The patch of target that this binder covers is small and strongly acidic: a run of carboxylate side chains at the start of a helix, with a leucine and an alanine close by, and next to it the edge of a strand carrying small and aromatic residues. The target is a GIY-YIG domain-containing protein from an unclassified Candidatus Tectomicrobia bacterium. All structures and all verdicts on binding here come from computation, not from the bench.

Target sequence: MNRCTRVTFSGSSGADYQFEVYPLDSIFNDFAAVYMFTKRSEGADGQGRHTAVYIGESEELGARLSEQDVLKSAERYKFNCVCVYREDDEDLRAAAEADLRKRYKPKGNGRAHLLN

On the target, the acids are D89, E90 and D91, followed by L92 and A95; the neighbouring strand and loop region offers S13, A15, D16, Y17 and Y85. The binder is a nanobody, a single antibody domain, numbered here straight along its chain.

Starting binder sequence: QVQLQESGGGLVQAGGSLRLSCAVSGIIFSSALMYWYRQAPGKQRELVAIISRRSGTYYADSAKGRFTISRDNTKNTVYLQMDNLKPEDTAVYYCNALVGTRQYWGQGTQVTVSS

In silico complex, binder last:
């Protein structure tokens, strides 16, 4: 199935961020975004719960998320989705990343070299 | 010494409008990411809106379409224009500045919307 799935994550501030969910082998153009690596646990109807493994941001998402590095990291750290929230404003992107990291405290963010 | 001074709160009838202001001193205002939060009695403080240094904006769902955040860097002031006010907008509204890693808070201004 090639449909783009969306999931909303709320930050510690109460702000809501609608993410687009992508497979691990996705190739991204260079655009500015907050990204999350998540483990999705799927129910019978495809409705899933996402557990955040890592939260980051980049001005150039394609350069940041090489397909091979993501697949390798996913095997090691047991995530299965790349979630992307596009935000071109540097300040708003940094604020969203911080807000989400404060809320979810993903264990992968304690690992200094999850992607480098 | 950093100061954030909110003003423009008050009592207004439902459907009415208010404009909140937050005058900022003691920092380089153009370097600040500016926020409006609100806190109703018995509820957690919630984000209302953000305006970036380049005037990019974020609005909480409760504010979208009714509230407008803006800034005037020549007056070191951030504004929240609130239109079509509802009783559920009743709260203390707080201005917040983020500069680097430091946050600064105002003391708040009361907004009360009567039916």
């Amino acid at each position: 199935m090639n449909r783009c799935t969306r999931v909303t994550f709320s930050g510690s501030s109460g702000a809501d961020y609608q993410f687009e969910v992508y497979p691990l082998d996705s190739i991204f153009n260079d655009f500015a975004a907050v990204y999350m690596f998540t483990k999705r646990s799927e129910g019978a109807d495809g409705q899933g719960r996402h557990t955040a493994v890592y939260i980051g941001e980049s001005e150039e998402l394609g350069a940041r998320l090489s397909e091979q590095d993501v697949l390798k990291s996913a095997e090691r750290y047991k995530f299965n989705c790349v979630c992307v929230y596009r935000e071109d404003d540097e300040d708003l992107r940094a604020a969203a990343e911080a807000d989400l990291r404060k809320r979810y405290k993903p264990k992968g963010n304690g690992r200094a070299h999850l992607l480098n | 010494q950093v100061q954030l001074q909110e003003s423009g709160g008050g009592l207004v009838q439902a459907g009415g409008s208010l404009r909140l202001s937050c005058a900022v001193s003691g920092i380089i205002f153009s370097s600040a990411l500016m926020y409006w939060y609100r806190q109703a009695p018995g509820k957690q403080r919630e984000l209302v809106a953000i305006i970036s240094r380049r005037s990019g904006t974020y609005y909480a769902d409760s504010a979208k379409g009714r509230f407008t955040i803006s800034r005037d860097n020549t007056k070191n002031t951030v504004y929240l224009q609130m239109d079509n006010l509802k009783p559920e907008d009743t709260a203390v509204y707080y201005c917040n500045a983020l500069v680097g890693t430091r946050q600064y808070w105002g003391q708040g201004t009361q907004v009360t919307v009567s039916s």

What does the starting model show? Most of the work falls to the binder's second loop. R53 forms salt bridges with E90 and D91, and its backbone hydrogen-bonds to D91. S52 hydrogen-bonds to D89 and touches D91 and L92. I50 rests on L92. Y58 lies against A15, and its side chain hydrogen-bonds to the backbone of D16. From the first loop, L33 contacts D91; from the framework, L47 contacts A15, while D61 sits uncomfortably near D16, acid facing acid. This design is the first current lead, and each candidate below is built on whichever lead stands at the time.

Problem: Take R53→T with Y58→E. The arginine holds the salt bridges to E90 and D91; the tyrosine covers A15 and bonds to the D16 backbone. Can this double variant out-bind the current lead?

Solution: No, it is predicted to fall far short, and the lead stands. The model finds no reliable placement for either new residue. A likely reason is charge: threonine cannot replace arginine's positive charge, and glutamate brings a negative one close to D16. The two effects cannot be separated here.

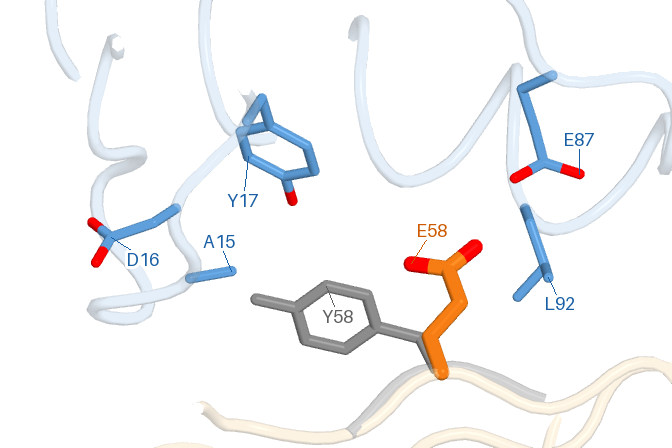
Y58→E on the binder, laid onto the earlier pose near target residues A15, D16 and Y17, with the old side chain gray, the new one orange and the target blue. Each close-up shows one of several predicted models, with close polar atoms joined by dashes; some don't hold up in repeat predictions, and the text doesn't count them.

Problem: Now R54→K with G56→L. R54 only grazes D89, E90 and D91, and G56 only grazes D89 and L92. Would these substitutions leave the binder binding the target any differently from the current lead?

Solution: Yes, much more weakly, by prediction, so the lead is unchanged. Neither new side chain settles into a dependable position. Lysine keeps the positive charge, so the larger change is at 56, where a bulky leucine replaces a residue with no side chain. Crowding there is a reasonable suspicion, though not an isolated one.

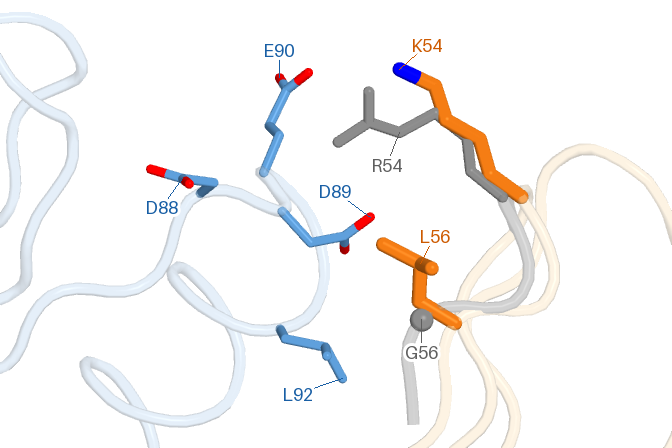
R54→K and G56→L on the binder, beside target residues D89, E90 and L92.

Problem: Consider I50→F with R54→G. I50 rests on the target's L92, and R54 skims the three acids. Following these substitutions, how does the binder compare with the current lead in its binding to the target?

Solution: It is expected to bind far worse, and the lead holds its place. No trustworthy pose emerges for F50 or G54. Phenylalanine is still apolar but larger than isoleucine, and glycine gives up a positive charge facing acids; either could contribute, and the pair does not say which.

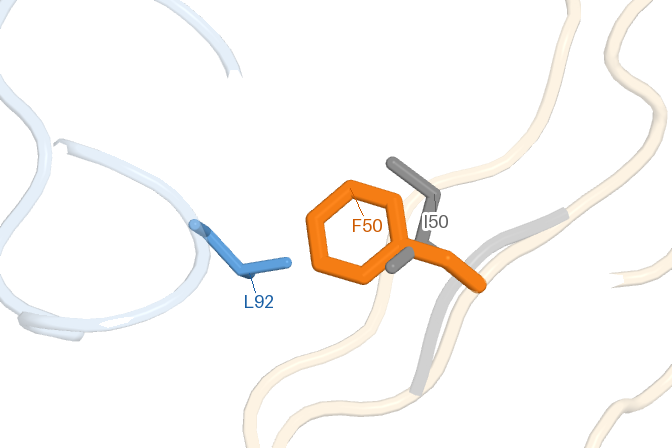
I50→F on the binder, laid onto the earlier pose against target residue L92.

Problem: The next candidate carries S52→Y and Y58→F. S52 hydrogen-bonds to D89 and touches D91 and L92, while Y58 covers A15 and bonds to the D16 backbone. Is this variant going to bind the target worse?

Solution: Yes, considerably worse, according to the model, and the lead does not change. The new residues have no well-defined contacts. Tyrosine is much bulkier than serine, so it may not fit where the small side chain did. That remains an inference, because position 58 changes at the same time.

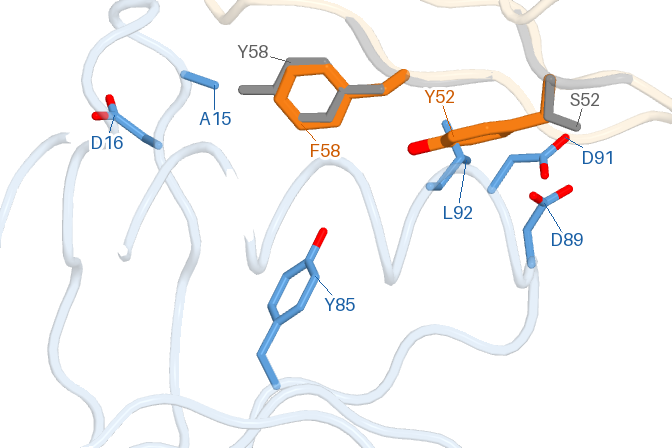
S52→Y and Y58→F on the binder, laid onto the earlier pose near target residues A15, D16, D89 and L92.

Problem: A single substitution this time, I50→E. The isoleucine makes an apolar contact with L92. Is the change deleterious to binding of the target?

Solution: Yes, deleterious, and the predicted loss is large; the current lead remains. The position of E50 cannot be modelled with confidence. With only one residue altered, the loss belongs to this substitution. The probable reason is simple: a negative charge takes the place of an apolar group, beside a leucine and close to the target's acids.

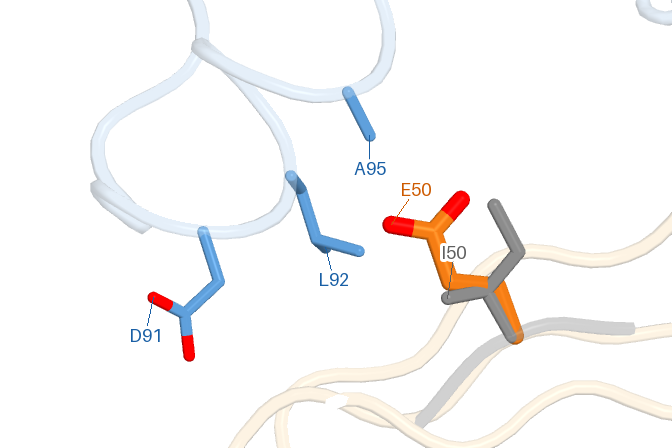
I50→E on the binder, laid onto the earlier pose near target residues D91, L92 and A95.

Problem: What of I50→G together with Y58→N? One residue covers L92; the other covers A15 and hydrogen-bonds to the D16 backbone. Are these substitutions likely to be harmful to binding?

Solution: Yes, likely very harmful, as the model sees it, and the lead is kept. Again the new residues lack a credible placement. Glycine has no side chain to offer L92, and asparagine is smaller and more polar than tyrosine, so lost apolar cover is the likely theme. How the loss divides between the two is unknown.

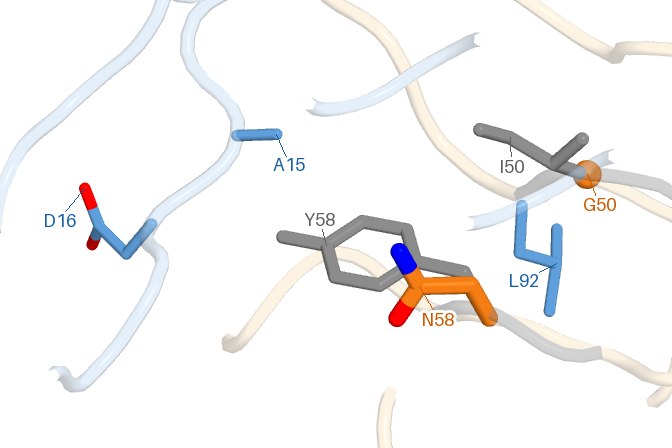
I50→G and Y58→N on the binder, laid onto the earlier pose near target residues A15, D16 and L92.

Problem: Move away from the interface: I28→T in the first loop, with R102→P in the third. Neither original residue has a lasting contact with the target. Can this candidate out-bind the current lead?

Solution: No, it is predicted to fall short, plainly though not drastically, and the lead stays. T28 and P102 make no lasting contact either. The contacts therefore do not explain the drop, and the pairing hides which substitution matters.

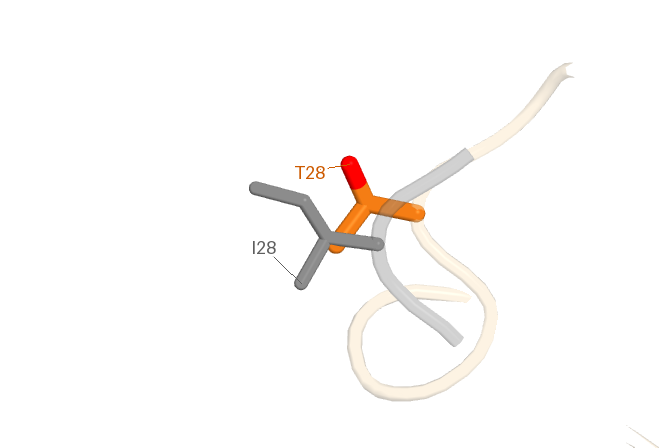
I28→T on the binder, with no target residue close enough to be drawn.

Problem: Return to the acidic patch with L33→Y and R53→K. L33 touches D91; R53 holds its salt bridges to E90 and D91 and a backbone hydrogen bond to D91. Would the double variant bind the target any differently from the current lead?

Solution: Yes, far more weakly, if the prediction holds, and nothing is carried forward. Neither residue is placed with any certainty. Lysine retains the positive charge, so lost charge is not the obvious explanation. The larger, more polar tyrosine may fit poorly at 33, but this candidate cannot settle the matter.

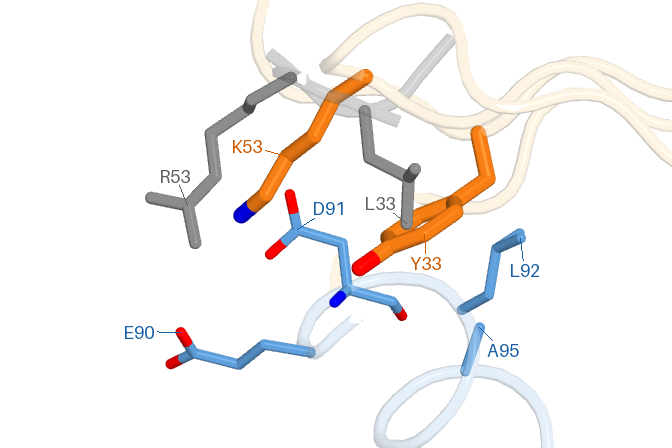
L33→Y and R53→K on the binder, near target residues E90, D91 and L92.

Problem: Larger aromatics now go in at two places, L33→W and I50→Y. The leucine contacts D91, and the isoleucine contacts L92. Following this change, how does the binder compare with the current lead?

Solution: It is predicted to bind much worse, so the lead is retained. The model offers no firm position for W33 or Y50. Both new side chains are larger than the ones they replace, and too much bulk is the plausible reason, shared between two sites that are not tested separately here.

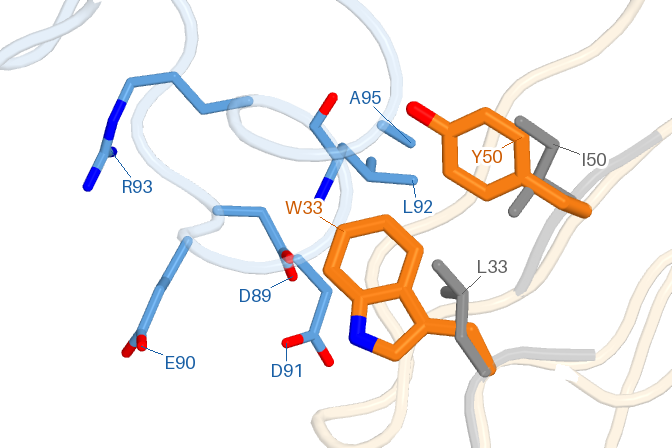
L33→W and I50→Y on the binder, laid onto the earlier pose near target residues D89, D91 and L92.

Problem: Here R54→K comes with Y58→W. R54 brushes D89, E90 and D91; Y58 covers A15 and bonds to the D16 backbone. Is this variant going to bind the target worse?

Solution: No, better, by a clear predicted margin, and both substitutions enter the current lead. K54 now brushes only D89. W58 gives up the hydrogen bond to D16 but reaches A15, Y17 and L92. Tryptophan's broad aromatic surface probably repays the lost bond, although the lysine arrives with it and the credit is formally shared.

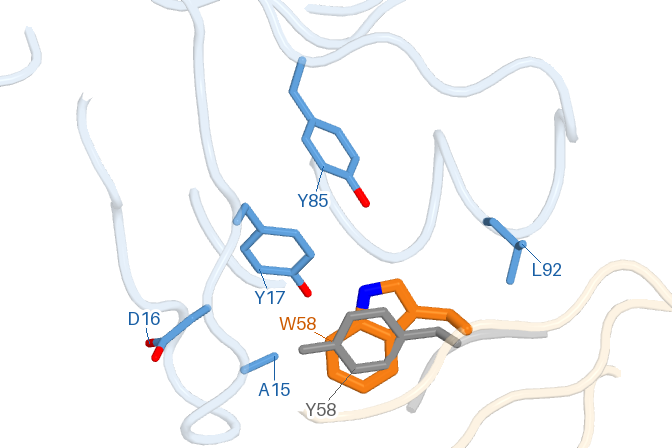
Y58→W on the binder, near target residues A15, D16, Y17 and L92.

Problem: From this new lead, L33→V trims one apolar side chain to a smaller one. L33 touches D91. Is the substitution deleterious to binding of the target?

Solution: No; it is advantageous, the model predicts, and V33 joins the current lead. The substitution stands alone, so the gain is its own. V33 still touches D91, so the listed contact does not account for the improvement. A slightly smaller apolar group may simply fit better here.

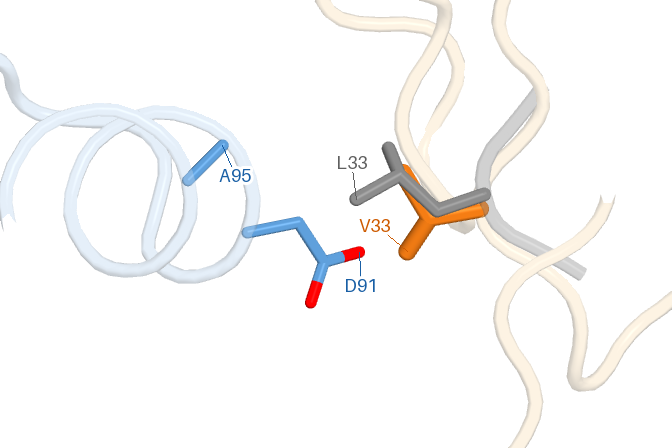
L33→V on the binder, near target residues D91 and A95.

Problem: If small and apolar suits position 33, what about V33→P? The valine touches D91, and proline is also compact. Is the substitution likely to be harmful to binding?

Solution: Yes, likely harmful, and the predicted loss is severe; V33 stays in the lead. P33 still touches D91, so a missing contact is not the explanation. Proline stiffens the chain in a way valine does not, which may disturb the loop's shape.

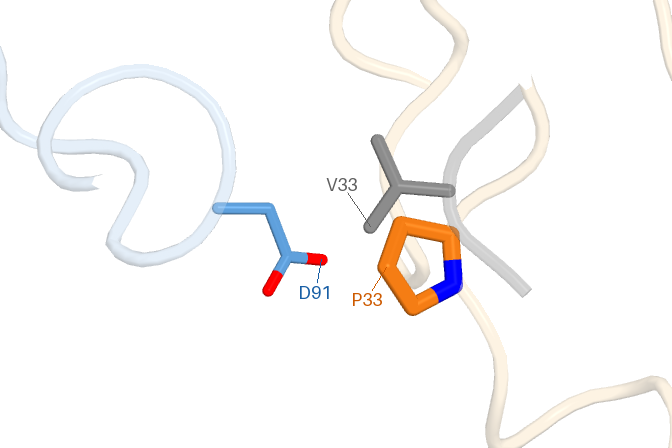
V33→P on the binder, beside target residue D91.

Problem: Look at the margin of the second loop, with T57→V. The threonine makes only a glancing contact with L92. Can the new variant out-bind the current lead?

Solution: No, it ties, as far as the prediction can tell, and T57 is kept. V57 has the same glancing contact with L92. When a side chain does so little at the interface, exchanging a polar group for an apolar one of similar size may well change little.

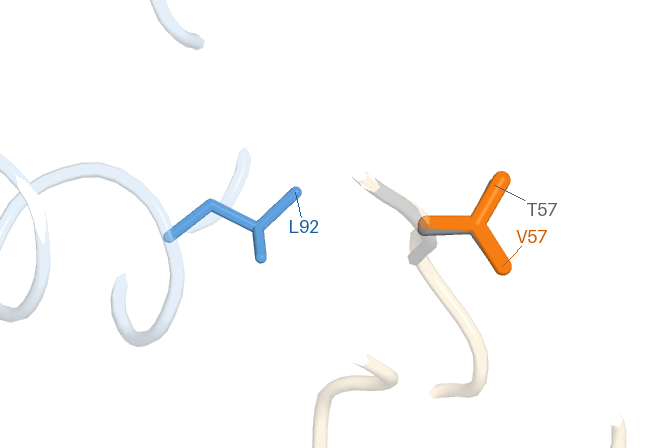
T57→V on the binder, near target residue L92.

Problem: R53 is now replaced on its own, by R53→Y. The arginine has salt bridges to E90 and D91 and a backbone hydrogen bond to D91. Would this leave the binder binding the target any differently from the current lead?

Solution: Yes, far more weakly, in the model's estimate, and R53 stays. Y53 has no pose worth trusting. Because nothing else changes, the loss can be assigned to this position. Tyrosine is neutral at this pH range and cannot form the salt bridges, the likeliest reason beside two acids.

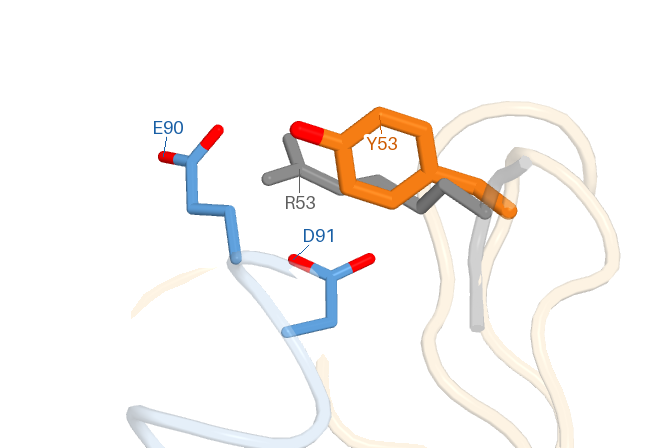
R53→Y on the binder, laid onto the earlier pose beside target residues E90 and D91.

Problem: Position 57 again, now with a larger apolar residue, T57→L. The threonine still only glances off L92. Following the substitution, how does the binder compare with the current lead?

Solution: It is predicted to bind comparably, and the lead is not altered. L57 touches L92 as lightly as threonine does. The extra bulk seems to find no additional hold, in keeping with a position at the edge of the contact.

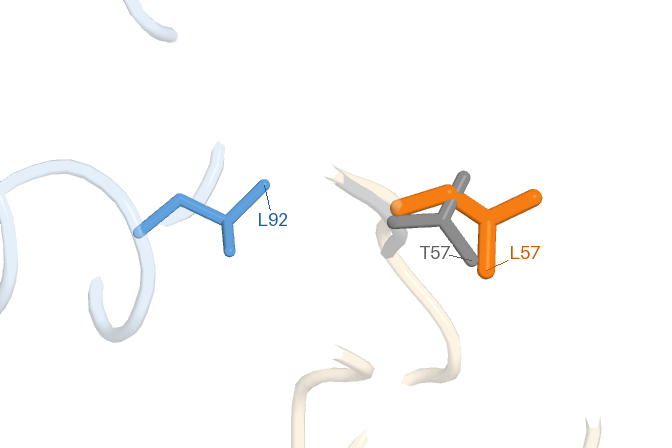
T57→L on the binder, near target residue L92.

Problem: Finally for these positions, V33→I goes in with W58→Y, which restores the starting residue at 58. V33 touches D91; W58 covers A15, Y17 and L92. Is this variant going to bind the target worse?

Solution: Yes, worse, the prediction says, by a plain margin, and V33 and W58 remain. I33 keeps the touch on D91. Y58 regains its hydrogen bond to the D16 backbone but contacts only A15, no longer Y17 or L92. The smaller aromatic surface is a likely reason, though I33 may share the blame.

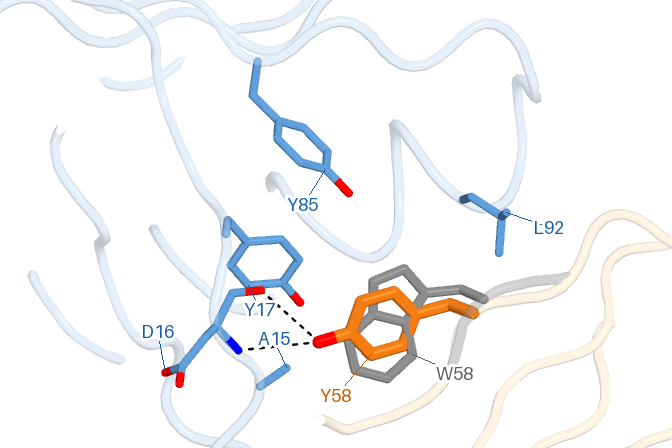
W58→Y on the binder, near target residues A15, D16, Y17 and L92.

The best design overall is therefore the lead carrying L33→V, R54→K and Y58→W. It is predicted to bind far better than the starting binder, and its modelled interface is a confident one.

Final binder sequence: QVQLQESGGGLVQAGGSLRLSCAVSGIIFSSAVMYWYRQAPGKQRELVAIISRKSGTWYADSAKGRFTISRDNTKNTVYLQMDNLKPEDTAVYYCNALVGTRQYWGQGTQVTVSS

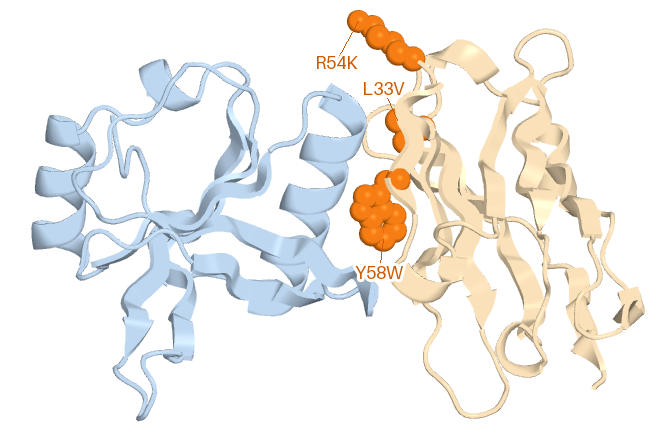
The whole final complex, with the target pale blue, the binder pale orange and the side chains that differ from the start shown as orange spheres.

What, then, does this target want from a binder? The predictions favor a positive charge facing the acids E90 and D91. Arginine at 53 supplies it, and tyrosine there, tested alone, is costly. Threonine and lysine also fail, but each alongside another change, so lysine is not ruled out by itself.

At 50 they favor isoleucine against L92. Glutamate alone is strongly disfavored; phenylalanine, tyrosine and glycine appear only in losing pairs. At 33 a small, flexible-chain apolar residue does best: valine improves on leucine, while proline is a poor choice. Tyrosine, tryptophan and isoleucine lose there too, always in company.

At 58 a broad aromatic looks best. Tryptophan spans A15, Y17 and L92, and the variants with glutamate, asparagine, phenylalanine or a return to tyrosine all rank lower, each with a second substitution present. Serine at 52 keeps its hydrogen bond to D89, and the one attempt to enlarge it fails as part of a pair.

Some positions ask for less. Lysine is acceptable at 54, since the best design carries it, and 57 tolerates threonine, valine or leucine about equally. Glycine at 56 is best left alone until leucine is tried there by itself. One flaw remains for a future candidate to address: the binder's D61 still sits near the target's D16, like charge beside like, and no substitution here tests it.